A lone tyrosine sits at one edge of this site on 5-carboxymethyl-2-hydroxymuconate Delta-isomerase from Neisseria sp. 3986. It is the only aromatic residue in a patch made of helical surface rich in alanine, with an aspartate, a glutamate and a lysine around it. Our starting point is a helical minibinder of 79 residues that meets the patch with its third and fourth helices.

The target sequence: MPHLMVEISAGLAVDETKLLADLAQALYDSGEFVLGDIKSRLYRADVSLVGTGGGGQDFIAVRLLLLAGRTDAVKQALAQAVLAVLGGLPFDCKPQYSVEVVELSPLYRKA

The starting binder: ELEALIEALKEGDVEAFEAAMDRFLKEAKLKPSASRFLRRNLSIIFRVLKENGPEALEPAAEALSAFVEFAREVRESRQ

Predicted starting complex, target first:
Amino acid sequence: MPHLMVEISAGLAVDETKLLADLAQALYDSGEFVLGDIKSRLYRADVSLVGTGGGGQDFIAVRLLLLAGRTDAVKQALAQAVLAVLGGLPFDCKPQYSVEVVELSPLYRKA
Amino acid sequence: ELEALIEALKEGDVEAFEAAMDRFLKEAKLKPSASRFLRRNLSIIFRVLKENGPEALEPAAEALSAFVEFAREVRESRQ
Repeated sequence: MPHLMVEISAGLAVDETKLLADLAQALYDSGEFVLGDIKSRLYRADVSLVGTGGGGQDFIAVRLLLLAGRTDAVKQALAQAVLAVLGGLPFDCKPQYSVEVVELSPLYRKA
Repeated sequence: ELEALIEALKEGDVEAFEAAMDRFLKEAKLKPSASRFLRRNLSIIFRVLKENGPEALEPAAEALSAFVEFAREVRESRQ
């Protein structure tokens, strides 16, 4: 049931669909999820800066929303697996990467 | 024996790390998919440390610990 949310800086050149597919595959490989339950989307900022913009820096920020109940060890392993996919991306100038695992409220509902 | 990975990581010895990883995965007796997941991620941790130097040691050890704890929990739940 996880939601995978990817935000990238305005000018970052990346194969967006392949990135989402590779991240979903890494999550699926963990054995924690049914593949068809993993829902992914990517947002590209219309305008973005890192700091005051003087360095020409890009970023990829990932949020993984999942049901409560998993241990910190499992959640940390999932975050690290996401970082591993990002770290394998072939950039001349490496973006800044971040990953956050967020537990969904017990009030979460789906249909 | 799980500590051998941490020591090999700190020493930067690729052969010791690969040997410790093979032993760890063999002794963990996880499903093939879990073993592949762990091997891939542990190998990346070592490679990133080697490429980035000693400043990457603490993040690498943290990541390694996360995967070792993951393996213990997956084994205990008998998936």

All the structures and outcomes here are computed, and none has been checked by experiment. Each variant is built on the best design so far, called the template, and compared with it.

We begin with Ser33Arg in the binder's third helix and Ala66Ile in its fourth, and the modelled interface improves. The serine only grazes the target's Asp29, whereas arginine lies against both Asp29 and Tyr28 and hydrogen bonds to the tyrosine, including its backbone. Isoleucine keeps the alanine's contact with the target's Gln76 and extends to Ala77. Either gain could be responsible, and both changes enter the template.

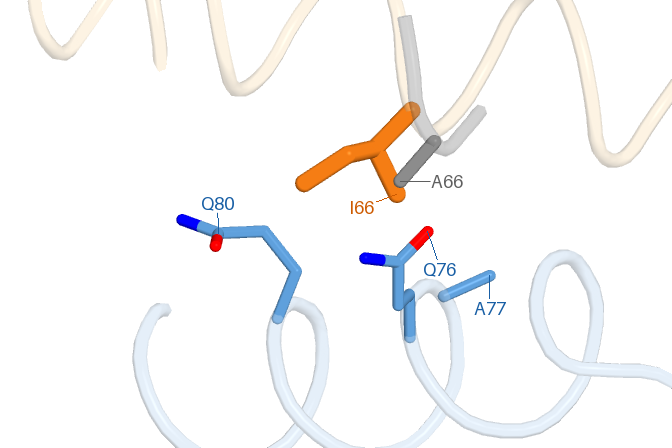
Ala66Ile beside the target's Gln76, Ala77 and Gln80, with the old side chain in gray, the new one in orange and target residues in blue. Throughout, dashed lines are the polar contacts of just the one model drawn; a bond that most other predictions lack is treated as absent in the text.

Glu15Arg, in the second helix, leaves predicted affinity about where it was. Neither side chain has a lasting contact with the target, so the reversed charge presumably has nothing to act on. The template keeps Glu15.

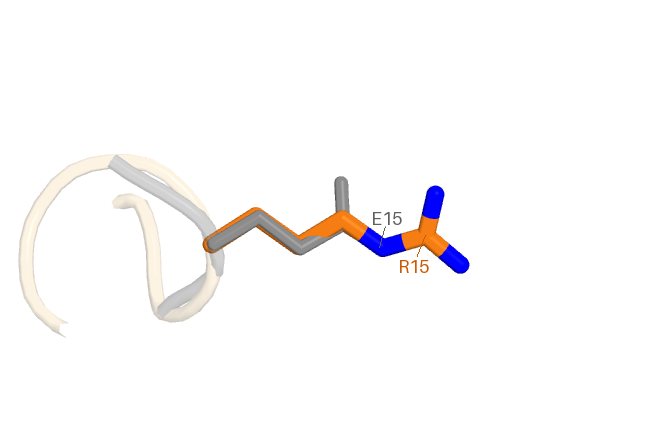
Glu15Arg, with no target residue near enough to be drawn.

Ile44Ser, in the third helix, is predicted to improve binding. Isoleucine rests against the target's Ala84, while serine only brushes it. Elsewhere, the binder's Glu73 recovers a hydrogen bond to the target's Thr71 that the starting design had. Perhaps the smaller side chain lets the helices settle better, though the local contact alone does not explain the gain. Ser44 is carried forward.

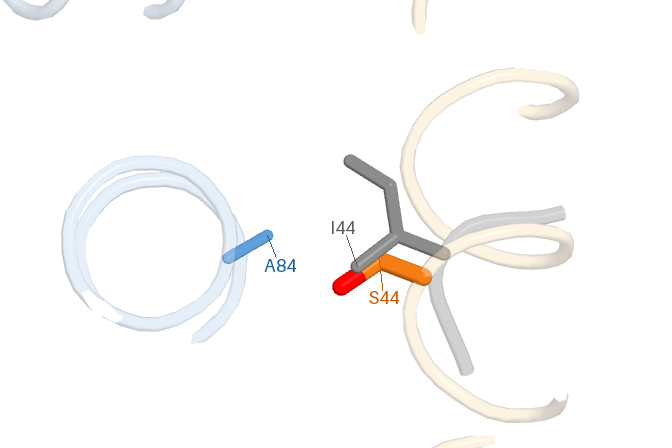
Ile44Ser next to the target's Ala84.

With Ser77Arg, near the end of the fourth helix, predicted affinity rises. The serine has no steady partner, but arginine is long enough to form a salt bridge with Glu32 in a target loop. That new pairing of opposite charges is the likely cause, and Arg77 joins the template.

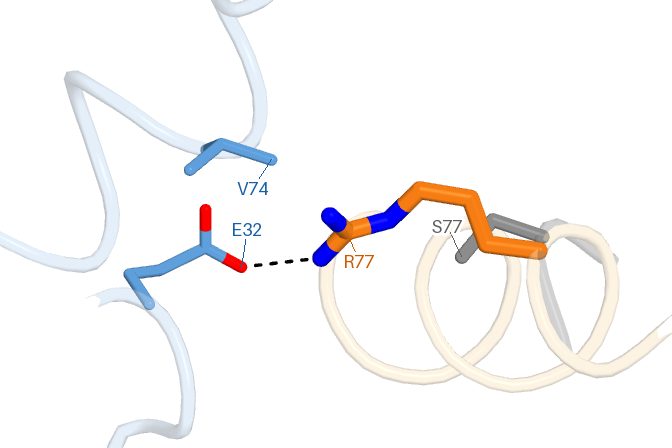
Ser77Arg with the target's Glu32 and Val74.

Arg77Glu, at the same position, is predicted to impair binding. The salt bridge disappears, and glutamate, which carries the same charge as the target's Glu32, finds no other partner. The binder's Arg33 regains its intermittent hydrogen bond to the target's Tyr28 backbone, but that does not appear to compensate. Arg77 stays.

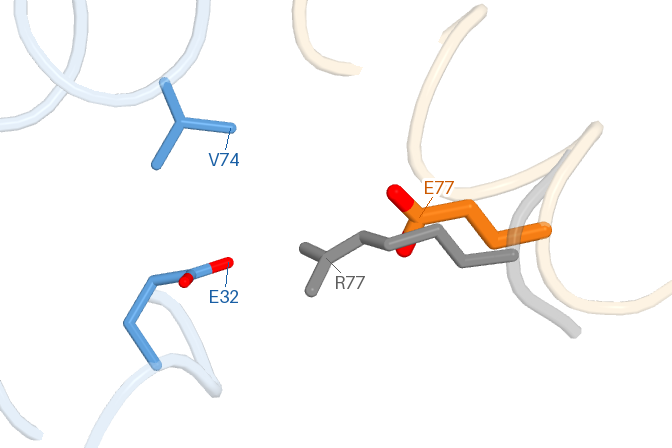
Arg77Glu with the target's Glu32 and Val74.

The next variant combines Val14Ala, Ala34Val and Glu69Asp, in the second, third and fourth helices, and the modelled interface improves. Position 14 is out of contact either way. At 34, alanine just reaches the target's Asp29, and valine spreads that light touch to Ser30 and Gly31. The shorter acid at 69 draws back from the target's Ala73, and the binder's Arg33 again bonds to the Tyr28 backbone. The credit cannot be divided, and all three changes are kept.

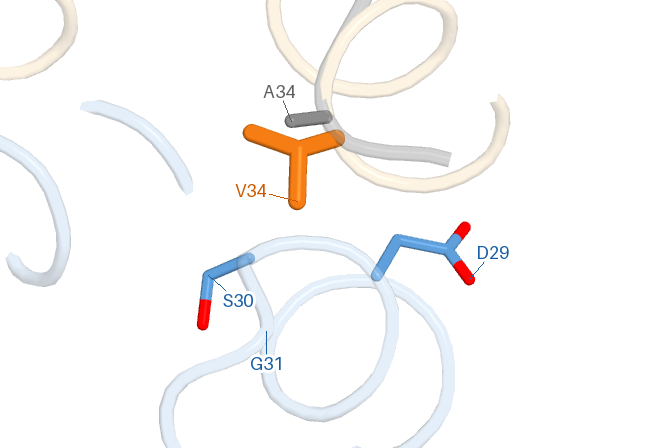
Ala34Val near the target's Asp29, Ser30 and Gly31.

When Val34Ala and Asn41Val in the third helix join Glu73Tyr in the fourth, predicted affinity falls sharply. Alanine gives up the light contacts with the target's Ser30 and Gly31, while valine at 41 sits on Ala81 as asparagine does. Tyrosine trades the glutamate's hydrogen bond to the target's Thr71 for one to Glu32.

New salt bridges form with the target's Asp29 and Lys94, but the binder's Ile66 slips off Ala77 and its Phe70 off Ser30. This suggests a shifted fit that extra charge pairs cannot rescue, though no single change can be blamed. The template is unchanged.

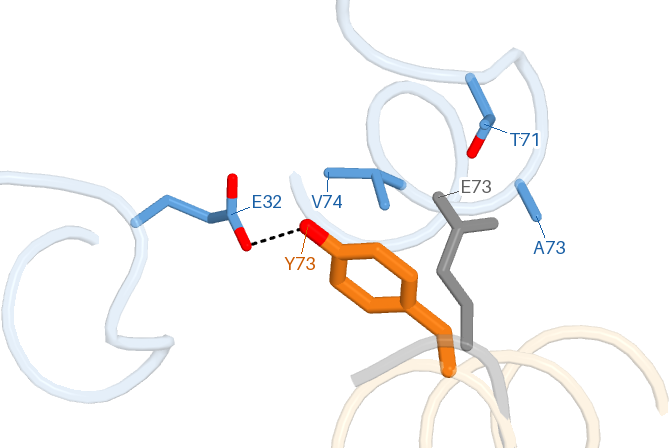
Glu73Tyr among the target's Glu32, Thr71, Ala73 and Val74.

Ile45Ala and Leu49Val in the third helix, together with Phe67Ala in the fourth, are predicted to boost binding. Positions 45 and 49 have no stable target contact before or after. Losing the ring at 67 removes contact with the target's Ala77 and Gln80, yet the binder's Phe37 now reaches Ala77 and Leu78, and its Arg40 reaches Ala26. Trimming bulk may let the third helix sit closer. All three changes go into the template.

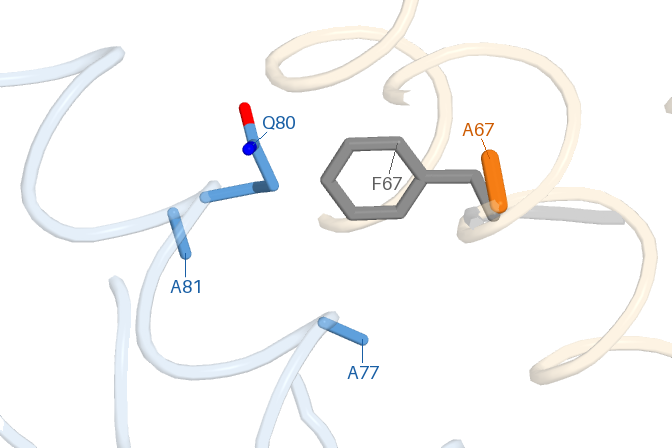
Phe67Ala opposite the target's Ala77, Gln80 and Ala81.

Arg33Gln, in the third helix, makes little difference to predicted affinity. Glutamine loses one of the arginine's hydrogen bonds to the target's Tyr28, but keeps the one to its backbone and still lies along Tyr28 and Asp29. A long hydrogen bond donor seems to be enough here, even without a charge. The template retains Arg33.

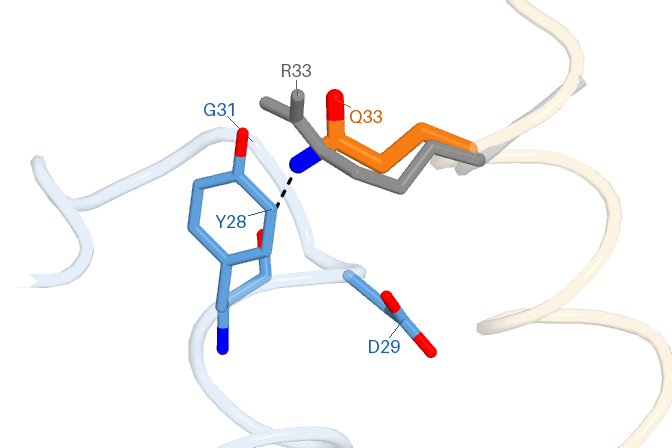
Arg33Gln with the target's Tyr28, Asp29 and Gly31.

With Arg36Tyr and Phe37Met in the third helix and Ala63Leu in the fourth, the modelled interface deteriorates badly. Tyrosine turns a faint contact with the target's Asp29 into a hydrogen bond to its backbone, and leucine moves from the alanine's light touch on Gln80 to Leu83 and Ala84. Methionine keeps the target's Ala77 and Leu78 but leaves Asp29, Ser30 and Ala81 for Glu32 and Val74.

Meanwhile, the binder's Arg33 loses a hydrogen bond to Tyr28, and its Arg40 and Arg47 let go of Ala84. The third helix appears displaced, possibly for lack of the phenyl ring, although the other changes may contribute. None is kept.

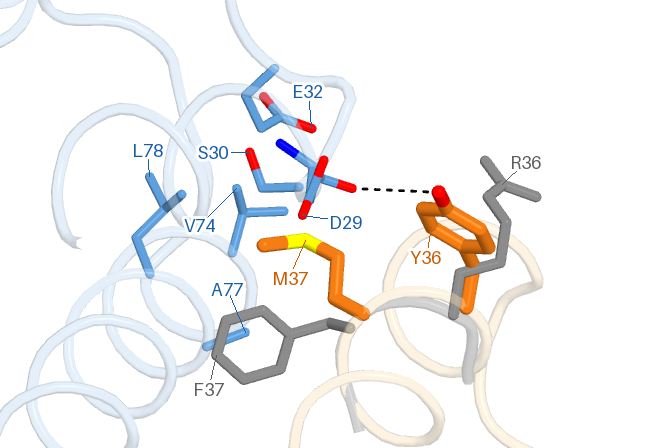
Phe37Met and Arg36Tyr, with the old binder laid onto the new pose, beside the target's Asp29, Ser30, Glu32, Val74, Ala77 and Leu78.

Phe37Tyr on its own is predicted to diminish binding greatly. The added hydroxyl comes with a hydrogen bond to the backbone of the target's Ala77, but the ring no longer nestles against Ala77 and Leu78. The binder's Arg40 also loses the target's Ala26 and Ala84, and its Arg33 loses a bond to Tyr28. This largely nonpolar hollow probably cannot take a hydroxyl without disturbing the neighbours, so Phe37 remains.

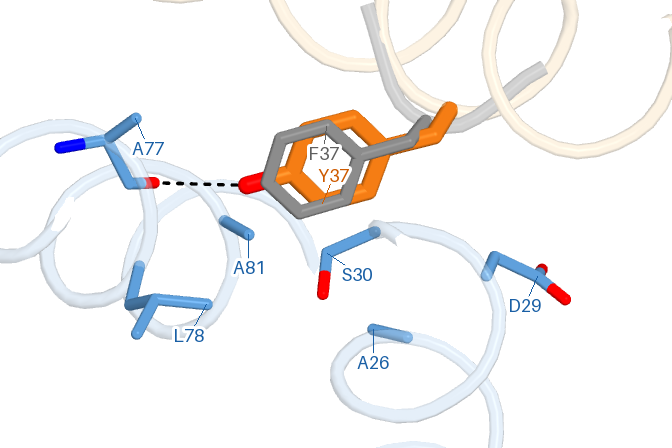
Phe37Tyr amid the target's Ala26, Asp29, Ser30, Ala77, Leu78 and Ala81.

Pairing Arg33Ala in the third helix with Arg77Asn in the fourth makes predicted affinity fall. Alanine still touches the target's Asp29 but cannot reach Tyr28, and asparagine has nothing to replace the salt bridge to Glu32. Both losses plausibly count, even as the binder's Arg36 picks up a salt bridge with the target's Asp29. Both arginines stay in the template.

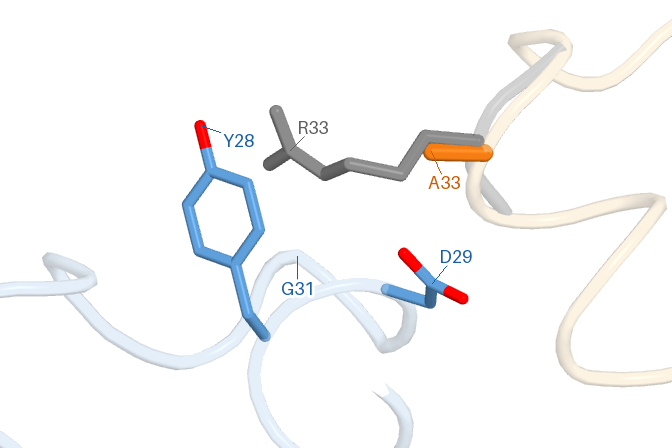
Arg33Ala near the target's Tyr28, Asp29 and Gly31.

The modelled interface deteriorates with Arg40Gln and Glu51Tyr in the third helix plus Asp69Met in the fourth. Arg40 spans the target's Ala26 and Ala84 and forms a salt bridge with Asp29, whereas glutamine merely skims Ala84. Tyrosine at 51 forfeits a salt bridge to the target's Lys94, and position 69 stays at the fringe of Ala73. The binder's Arg47 also loses its hydrogen bond to the Ala84 backbone. The lost charge pairs are the likeliest explanation, and the variant is set aside.

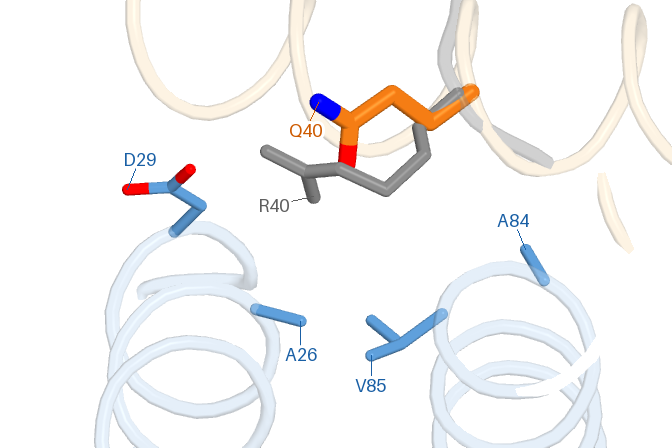
Arg40Gln with the target's Ala26, Asp29, Ala84 and Val85.

Val34Met, in the third helix, sends predicted affinity steeply down. Valine lightly touches the target's Asp29, Ser30 and Gly31, while methionine presses on Ser30 alone. The contacts hardly account for so large an effect, but a long side chain may crowd a turn where alanine and valine both fit. Val34 is retained.

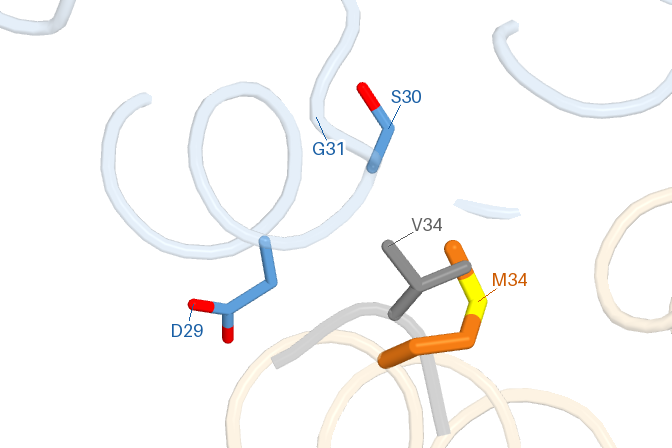
Val34Met beside the target's Asp29, Ser30 and Gly31.

Next door, Arg33Ile is predicted to impair binding severely. Isoleucine still lies against the target's Tyr28 and Asp29, but its side chain cannot hydrogen bond. Since glutamine is tolerated, the bond to the Tyr28 backbone looks important. The variant with alanine lacks that bond too and suffers less, so isoleucine's branched bulk may carry a further cost. Arg33 stays.

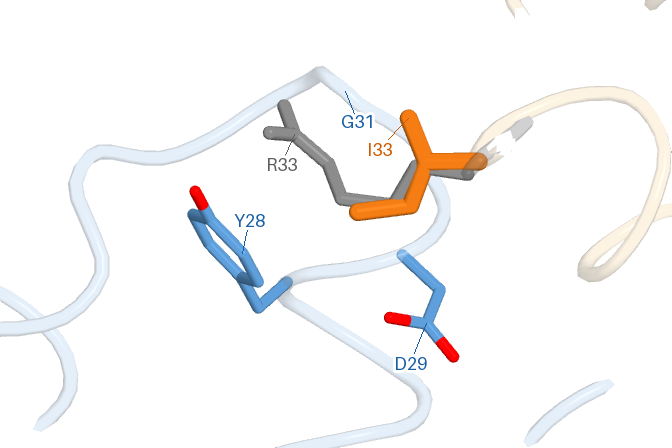
Arg33Ile with the target's Tyr28, Asp29 and Gly31.

Ala61Glu and Asp69Glu, both in the fourth helix, leave the modelled interface about as good as before. Position 61 remains out of contact, and the longer acid at 69 leans more firmly on the target's Ala73. The target's Gln80 exchanges the binder's Ile66 for Ala63 as a partner. These look like even trades, and the template stands.

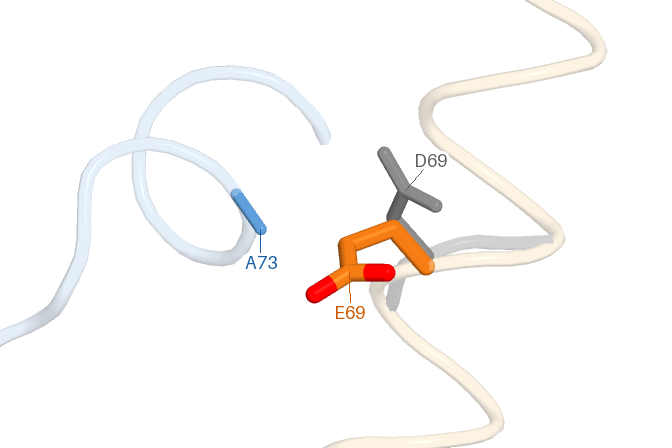
Asp69Glu next to the target's Ala73.

The best design is therefore the template that carries Val14Ala, Ser33Arg, Ala34Val, Ile44Ser, Ile45Ala, Leu49Val, Ala66Ile, Phe67Ala, Glu69Asp and Ser77Arg. Its modelled interface is far better than the starting one and is predicted with confidence.

Its sequence: ELEALIEALKEGDAEAFEAAMDRFLKEAKLKPRVSRFLRRNLSSAFRVVKENGPEALEPAAEALSIAVDFAREVRERRQ

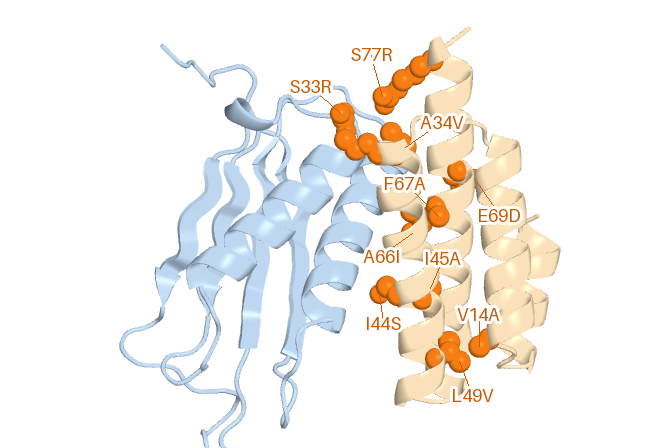
The whole final complex, with the target in pale blue, the binder in pale orange and side chains that differ from the start as orange spheres.

For this target, the predictions favor a nonpolar centre built on the binder's Phe37, which fits between the target's Asp29 and Ser30 on one side and Ala77, Leu78 and Ala81 on the other. The binder's Ile66 and Phe70 extend that cover over Val74, Gln76, Ala77 and Gln80. Close by, they favor compact side chains: valine at 34, serine at 44 and, as part of a wider trimming, alanine at 67.

Around the centre, the modelled interface relies on matched polar groups. Binder position 33 needs a long donor, arginine or glutamine, for the target's Tyr28 backbone. Position 77 wants a positive charge for the target's Glu32. The binder's Arg40 and Glu51 pair with Asp29 and Lys94, while its Asn41, Arg47 and Glu73 hydrogen bond to the Ala77 backbone, the Ala84 backbone and Thr71, though none of these is tested alone.

The predictions argue against tyrosine at binder position 37, methionine at 34, isoleucine at 33 and an acid at 77. A new hydrogen bond or salt bridge seems to be worth little here if the surrounding fit is disturbed to make it.